# Nanobody edits at a surface of Bacillus subtilis frataxin

A loop tryptophan, met by both CDR1 and CDR3 of the starting nanobody, was the landmark of this site on frataxin, an intracellular iron chaperone from Bacillus subtilis. All structures here were computed, and every verdict on binding is a prediction drawn from a modelled interface, not a measurement.

Target sequence: MDVFSEYLAGIADPFHRERTEEVLTWIKNKYPNLHTEIKWNQPMFTDHGTFIIGFSVSKKHLAVAPEKVTIAHVEDDIVKAGYDYTEQLIRIPWNGPVDYTLLEKMIEFNILDKADCSTFWRK

Starting nanobody: QVQLVESGGGMVQPGGSLRLSCAASGFSIDDFSMSWVRRAPGKGPEWVSTINRSDGSTSYADSVKGRFTISRDNAKNTLYLQMNSLKPEDTALYYCTASPFYGDDDDFDVFAYWGQGTQVTVSS

A model of the two together, with the target as the first chain:
């Protein structure tokens, strides 16, 4: 539980902090079997030692990193949500809603697709 | 602990070439998207180039396309920037950055570890 507390306290903008805490807490509650950790100063969720999803705070958005394969898999859902994205990041604007259905799809896809993955990143 | 050390800068005439190096320690560069970012005198940071962690694909700012080539050597844990056909406007302090996630023009400073930079001066 406390693994994210110091990271959250370091977010200066209280709206960004509240939004980030809401998202991280939602994932933790919905997927209690995922391991929570701070790695490379970033909050992330792993499963049996493999990366599932990670987050970072920027000035304009909450950046979501689910790996390239997953962005390709859910590309239509990202477009439908109205989010800007790159091959590796999804940008959730601070002034818009969080699409939790999209987060579910990405997390559940990674849990299943990486069930036999023995490395931190996909190879 | 993460450390990035740039080298290979110097003074060069217009039209000349330089090769920058960035030696990484504390992590394996193939676990990170690696970028070059430059800061000209009196200007904010400008993204130059990225090599993507996942597939090794490369991208470049329009101002350097066709002249600069980013590459990496995983065995030496070192990132490179080959700079050809240098122009006075390429004069800047060049930084190596590392992110576990991909960075581009809008996110190049998000998640990034930064080196101290190496100076490139292109003088007529």

Residues are numbered sequentially along each chain, not by an antibody scheme. The target's tryptophan, W40, lay against binder residues F32, P100 and Y113. In CDR3, the binder's F101 rested on the target's strands, while its D104, D106 and D107 formed salt bridges with target R91. CDR2 reached target K68, Q88 and W121. Each variant was made from the current lead, initially the starting nanobody, and compared with it.

## D55Q and D107W

With D55Q in CDR2 and D107W in CDR3, predicted binding was weaker, and the starting design remained the lead. Binder D55 had formed a salt bridge with target K68, although it also lay near the negative charge of target E87. Binder D107 had paired with target R91, hydrogen-bonded to H61 and touched L89. The variant could not be placed reliably, so its new contacts were unknown. Removing the acidic groups was a plausible cost, but it could not be assigned to either edit.

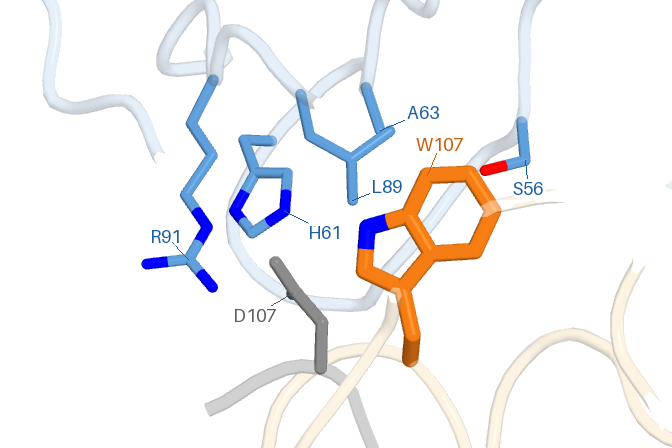
D107W is shown with target S56, H61, A63, L89 and R91, with the old side chain in gray, the new one in orange and target residues in blue. Here and below, any dashes link polar atoms that lie close in one sampled model; the text goes by what most predictions agree on, which may be fewer bonds.

## R53W

The CDR2 edit R53W ranked lower and was dropped. The arginine had lain against target W121, an arrangement that suits a long side chain with a flat, charged tip. The model gave no dependable placement for the tryptophan variant, so contacts could not explain the loss.

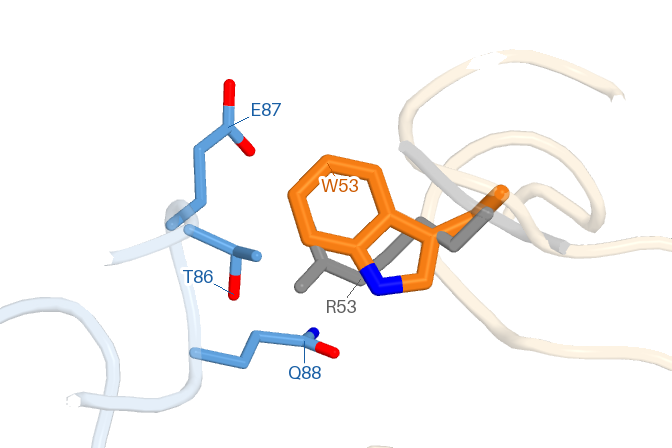
R53W is shown near target T86, E87 and Q88, with the old binder laid onto the new pose.

## F32L

Predicted binding was far stronger with F32L in CDR1, and this variant became the current lead. Leucine rested against target W40, as phenylalanine had, and the differences lay elsewhere. Binder D31 now also met W40, and binder P100 reached target Q42 and M44. The binder gave up contacts from F101 to target L89 and from Y102 to target T86, along with its D106 salt bridge to target R91. The smaller hydrophobic side chain may have let the neighboring loops settle more closely around the tryptophan.

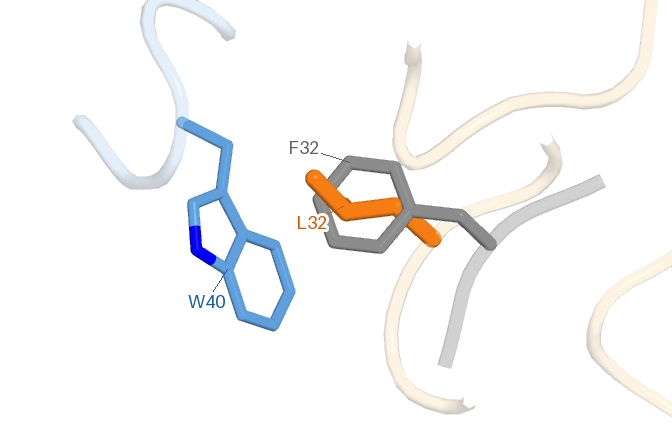
F32L is shown beside target W40.

## Y113V

Y113V, at the end of CDR3, came out behind in the prediction and was not kept. Tyrosine had covered target W40 and N41, whereas valine only grazed N41. A short, branched side chain probably lacked the reach and flat surface needed to meet W40 from this position.

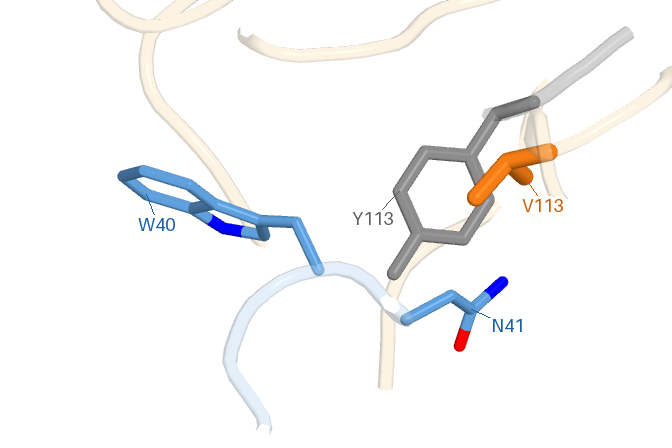
Y113V is shown with target W40 and N41.

## N52S

The calculation favored N52S in CDR2, which joined F32L in the current lead. The asparagine had hydrogen-bonded to target Q88 in the starting design but made only slight contact after F32L. Serine restored a hydrogen bond, perhaps because its shorter side chain suited the new spacing. Farther away, binder F101 regained target L89, and binder D107 acquired hydrogen bonds to the backbone of target K59 and K60, so the benefit may not have been purely local.

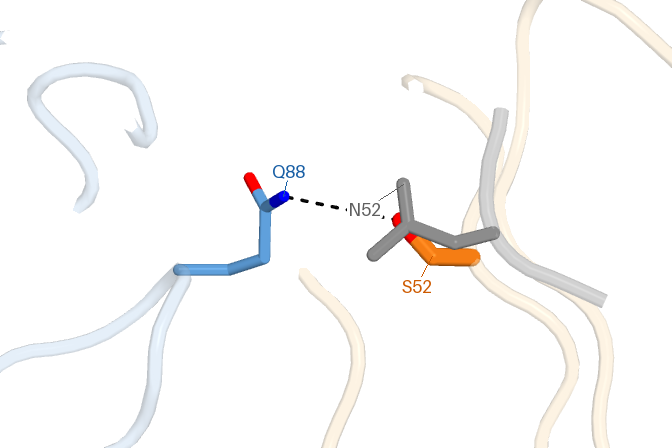
N52S is shown beside target Q88.

## D104Q

D104Q in CDR3 left predicted binding about the same and was not adopted. The aspartate's salt bridge with target R91 gave way to a marginal contact from neutral glutamine. Binder S52 and Y102 lost their contacts with target Q88, while binder F101 exchanged target L89 for S56 and W121. The salt bridge appeared either dispensable or offset by the new packing.

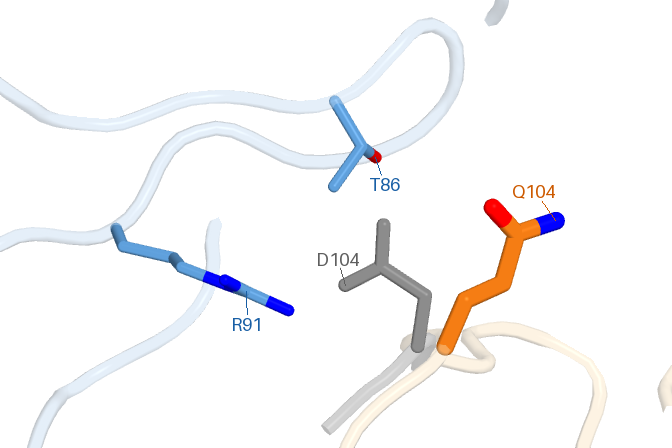
D104Q is shown with target T86 and R91.

## Y102F

The CDR3 variant Y102F ranked about level with the current lead, which was retained. Tyrosine had leaned on target Q88, while phenylalanine, lacking the hydroxyl, only brushed target L89. Binder F101 gained target W121, and binder D55 no longer lay close to target E87. The tyrosine's contact seemed to matter little on balance.

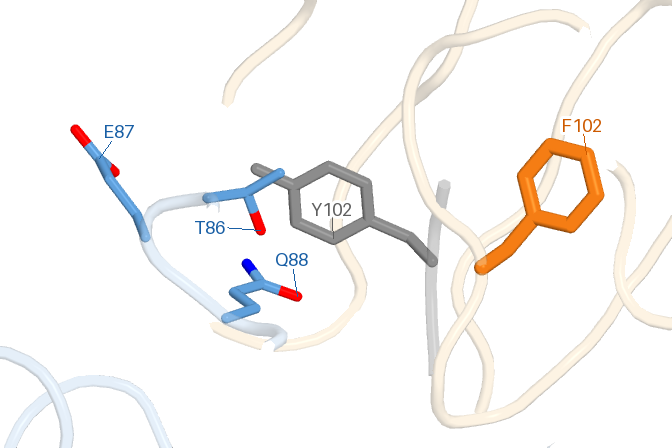
Y102F is shown near target T86, E87 and Q88.

## S52T and Y102L

Together, S52T in CDR2 and Y102L in CDR3 came out slightly ahead in the prediction, and both were carried forward. Threonine kept only a faint contact with target Q88 in place of serine's hydrogen bond. Leucine gave up tyrosine's packing against Q88 and just reached target L89, while binder F101 traded L89 for target S56. These contacts did not explain the small gain, and neither edit was tested alone.

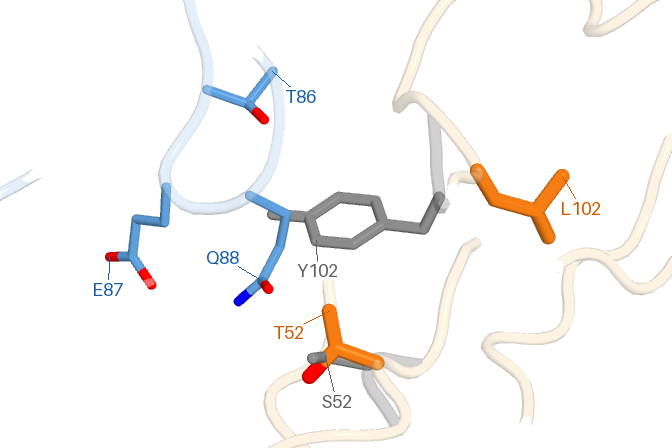
S52T and Y102L are shown with target T86, E87 and Q88.

## D107Y

With D107Y in CDR3, the nanobody was predicted to bind far worse, and the edit was discarded. In the current lead, the aspartate sat against a target loop, hydrogen-bonding to S58, H61 and the backbone of K59 and K60. Tyrosine found no stable contact, and the binder shifted on the target. Binder D106 picked up target T86 and L89, but the links from binder D31, S54 and D55 to target W121, Q88 and K68, respectively, were lost. A compact carboxylate can accept hydrogen bonds from several directions, a role that a bulky phenol probably could not fill.

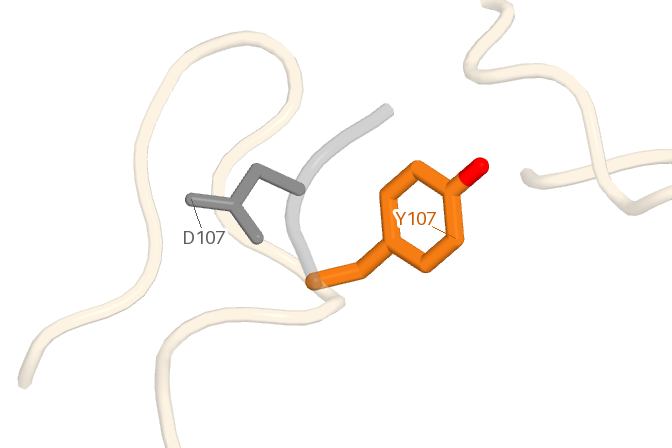
D107Y is shown with the old binder laid onto the new pose and no target residue close enough to be drawn.

## F101W and D109G

The CDR3 pair F101W and D109G ranked far lower, leaving the current lead in place. Phenylalanine had covered target Q42, M44, F51, G54, F55, S56 and A65. Tryptophan kept most of this patch, added target L89 and W121, and hydrogen-bonded to S56. Glycine lost the aspartate's hydrogen bond to target Q42. CDR2 also changed partners, with binder S54 and D55 engaging target K123, and binder D31 lost its hydrogen bond to target W121. The larger ring, the more flexible backbone or both may have disturbed the surrounding fit.

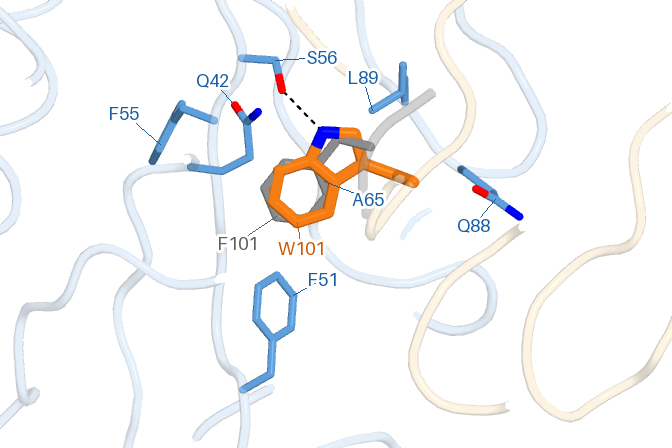
F101W is shown among target Q42, F51, F55, S56, A65, Q88 and L89.

## V110I

V110I in CDR3 was strongly disfavored by the calculation and was not kept. Valine had nestled against target V57 and S58, with a hydrogen bond joining its backbone to that of V57. Isoleucine lay against target S56 instead and lacked that bond. Despite some gains, including a salt bridge from binder D106 to target K60, CDR1 and CDR2 lost polar links to target W121, Q88 and K68. Backbone pairing demands close spacing, and even one added carbon may have upset it.

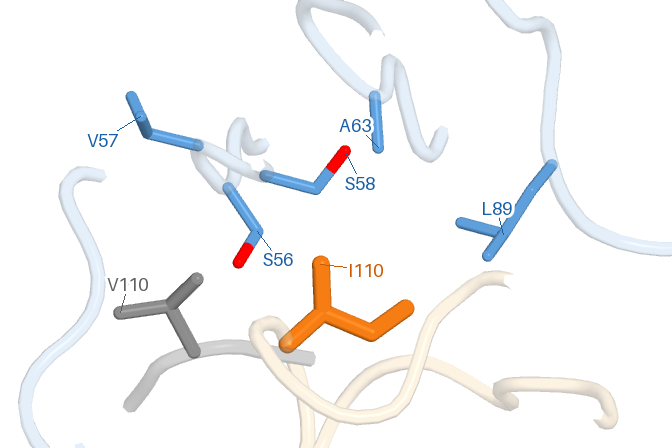
V110I is shown with target S56, V57, S58, A63 and L89, with the old binder laid onto the new pose.

## D109G

On its own, D109G made predicted binding weaker and was set aside. The hydrogen bond to target Q42 disappeared, and glycine scarcely reached target V57. Binder D107 lost its hold on the backbone of target K59 and K60 and paired with target R91, while binder D104 lost its salt bridge there. The aspartate at 109 may therefore have helped to organize CDR3. The decline was smaller than with F101W included, suggesting that the tryptophan had added a cost in that pair.

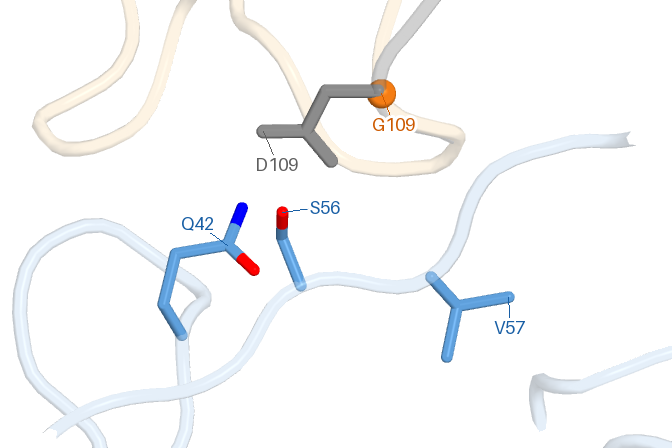
D109G is shown with target Q42, S56 and V57.

## R53T and V110G

Combining R53T in CDR2 with V110G in CDR3 put the variant far behind in the prediction, and neither edit was retained. Threonine preserved only a trace of arginine's contact with target W121. Glycine skimmed target Q42 and V57, without valine's packing or backbone hydrogen bond. New contacts elsewhere, such as binder T52 against target Q88, evidently did not compensate. Both edits removed contact surface, and their shares of the loss could not be separated.

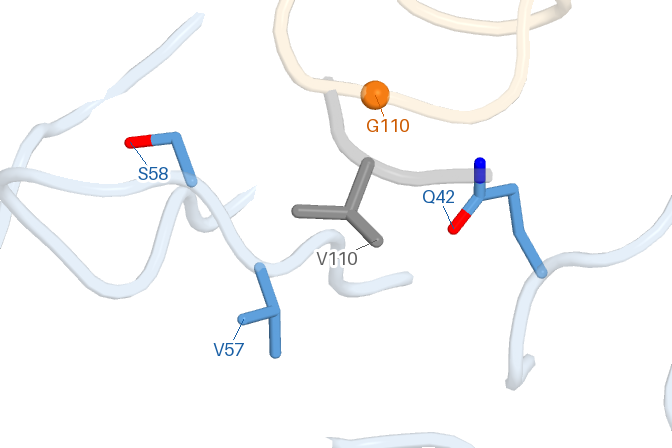
V110G is shown with target Q42, V57 and S58.

## D104Y and F111L

The variant carrying D104Y and F111L in CDR3 was predicted to bind worse, so the current lead stood. At position 104, the salt bridge to target R91 was replaced by a backbone hydrogen bond to it and packing against target T86. Binder F111 had spanned target Y7, G10, I11 and V57. Leucine kept only Y7 among these, although the backbone hydrogen bond to target N41 survived. Since D104Q had been tolerated in an earlier lead, reduced coverage at 111 was a plausible cause, but no variant isolated it.

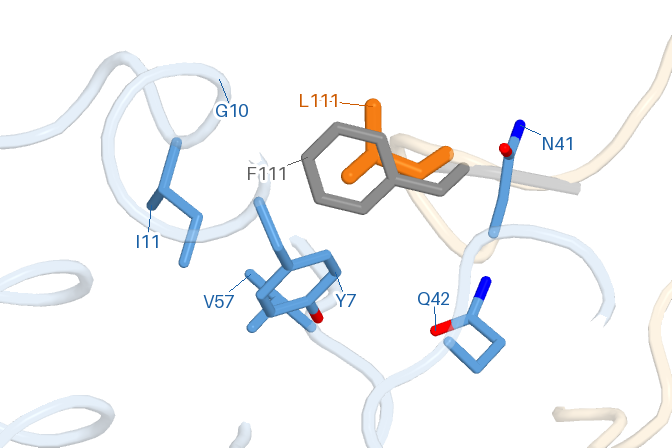
F111L is shown with target Y7, G10, I11, N41, Q42 and V57.

## F108V

F108V in CDR3 made little difference to the prediction and was not carried forward. Phenylalanine had only glancing contact with target V57, S58 and K59, and valine was similarly peripheral to V57 and S58. Binder D107 gained packing against K59, while binder D31 lost a hydrogen bond to target W121. The ring at 108 appeared to contribute little.

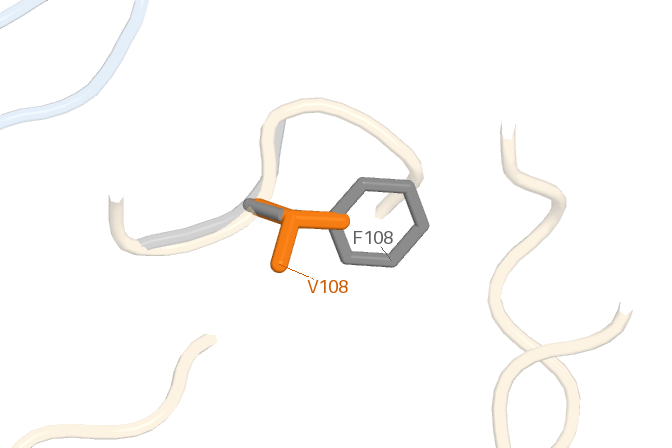
F108V is shown with no target residue near enough to be drawn.

## V110Y

V110Y in CDR3 ranked lower than the current lead and was dropped. Tyrosine spread across target S56, V57, S58, A63 and L89 and hydrogen-bonded to S58 and H61, but valine's backbone pairing with V57 was gone. Isoleucine, glycine and tyrosine thus all lacked this bond, and all occurred in lower-ranked variants. Valine's size probably suited the pairing, and broader side-chain contact did not make up for its loss.

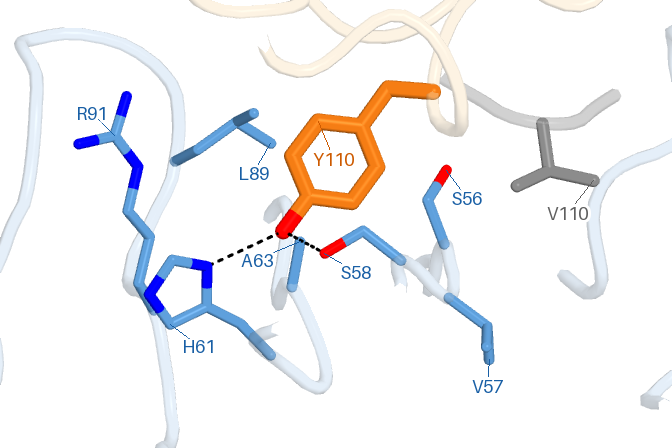
V110Y is shown with target S56, V57, S58, H61, A63, L89 and R91, with the old binder laid onto the new pose.

## D107T

Predicted binding was weaker with D107T in CDR3, and the aspartate was kept. Threonine still touched target H61 but made none of the aspartate's hydrogen bonds to the target segment from S58 to H61. Binder D105 also came near the like charge of target D84, although binder Y113 gained a hydrogen bond to target N41. Taken with D107Y, this suggested that a hydroxyl could not stand in for the carboxylate, whether on a small or a large side chain.

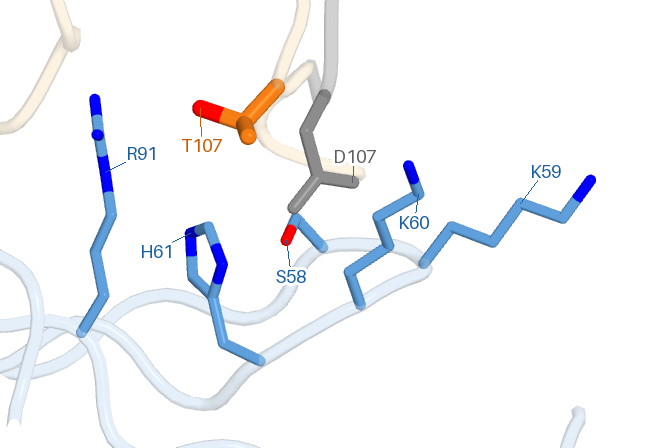
D107T is shown with target S58, K59, K60, H61 and R91.

## F111W

The calculation had no clear preference between F111W in CDR3 and the current lead, which stayed unchanged. Tryptophan retained contact with target Y7 and G10 and the backbone hydrogen bond to target N41. It gave up target I11 and V57, but lay against N41 and added a hydrogen bond to the backbone of Y7. These changes may have roughly balanced, leaving either aromatic ring acceptable beside the target's helix.

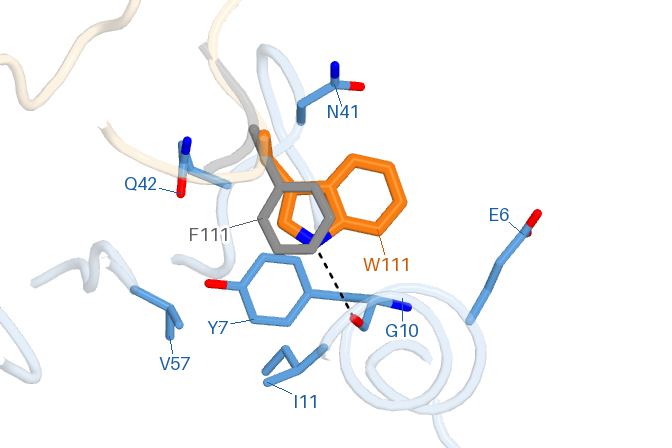
F111W is shown with target E6, Y7, G10, I11, N41, Q42 and V57.

## The design with F32L, N52T and Y102L

The best design overall carried F32L, N52T (reached through serine) and Y102L. It ranked far higher than the starting nanobody, and its interface was predicted with confidence. The largest step came from F32L.

Final nanobody: QVQLVESGGGMVQPGGSLRLSCAASGFSIDDLSMSWVRRAPGKGPEWVSTITRSDGSTSYADSVKGRFTISRDNAKNTLYLQMNSLKPEDTALYYCTASPFLGDDDDFDVFAYWGQGTQVTVSS

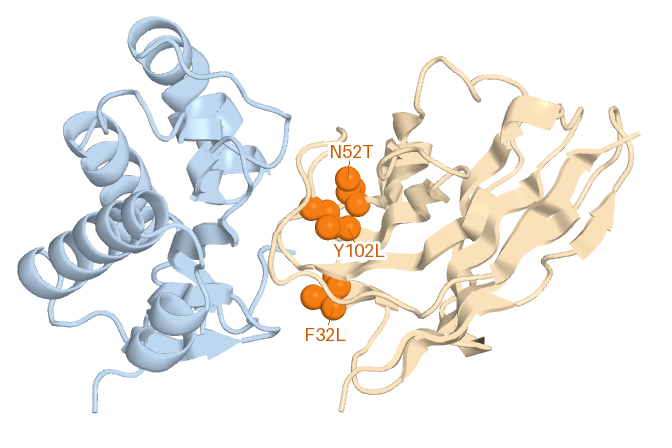
The whole final complex is shown with the target in pale blue, the binder in pale orange and the side chains changed by F32L, N52T and Y102L as orange spheres.

## What the predictions favored at this site

The predictions favored a binder that fitted closely around target W40. Leucine was preferred to phenylalanine at binder position 32, and tyrosine to valine at 113, with binder D31 and P100 completing the surroundings. In CDR2, the best design kept R53 against target W121 and D55 paired with target K68, and had a small hydroxyl-bearing residue at 52.

CDR3 carried most of the modelled interface. Its favored form had phenylalanine at 101 on the target's strands, aspartate at 107 to accept hydrogen bonds from target S58 through H61, and aspartate at 109 to meet target Q42. Valine at 110 paired its backbone with target V57, and an aromatic ring at 111 lay beside target Y7 and G10. Binder positions 102, 104 and 108 were more permissive, tolerating phenylalanine or leucine, glutamine, and valine, respectively.

The predictions argued against replacing binder D107, D109 or V110, shortening Y113, or placing tryptophan at 53 and probably at 101. Larger side chains sometimes touched more of the target and still ranked lower, so the calculation appeared to favor a close fit and preserved hydrogen bonds to the target's backbone over added bulk.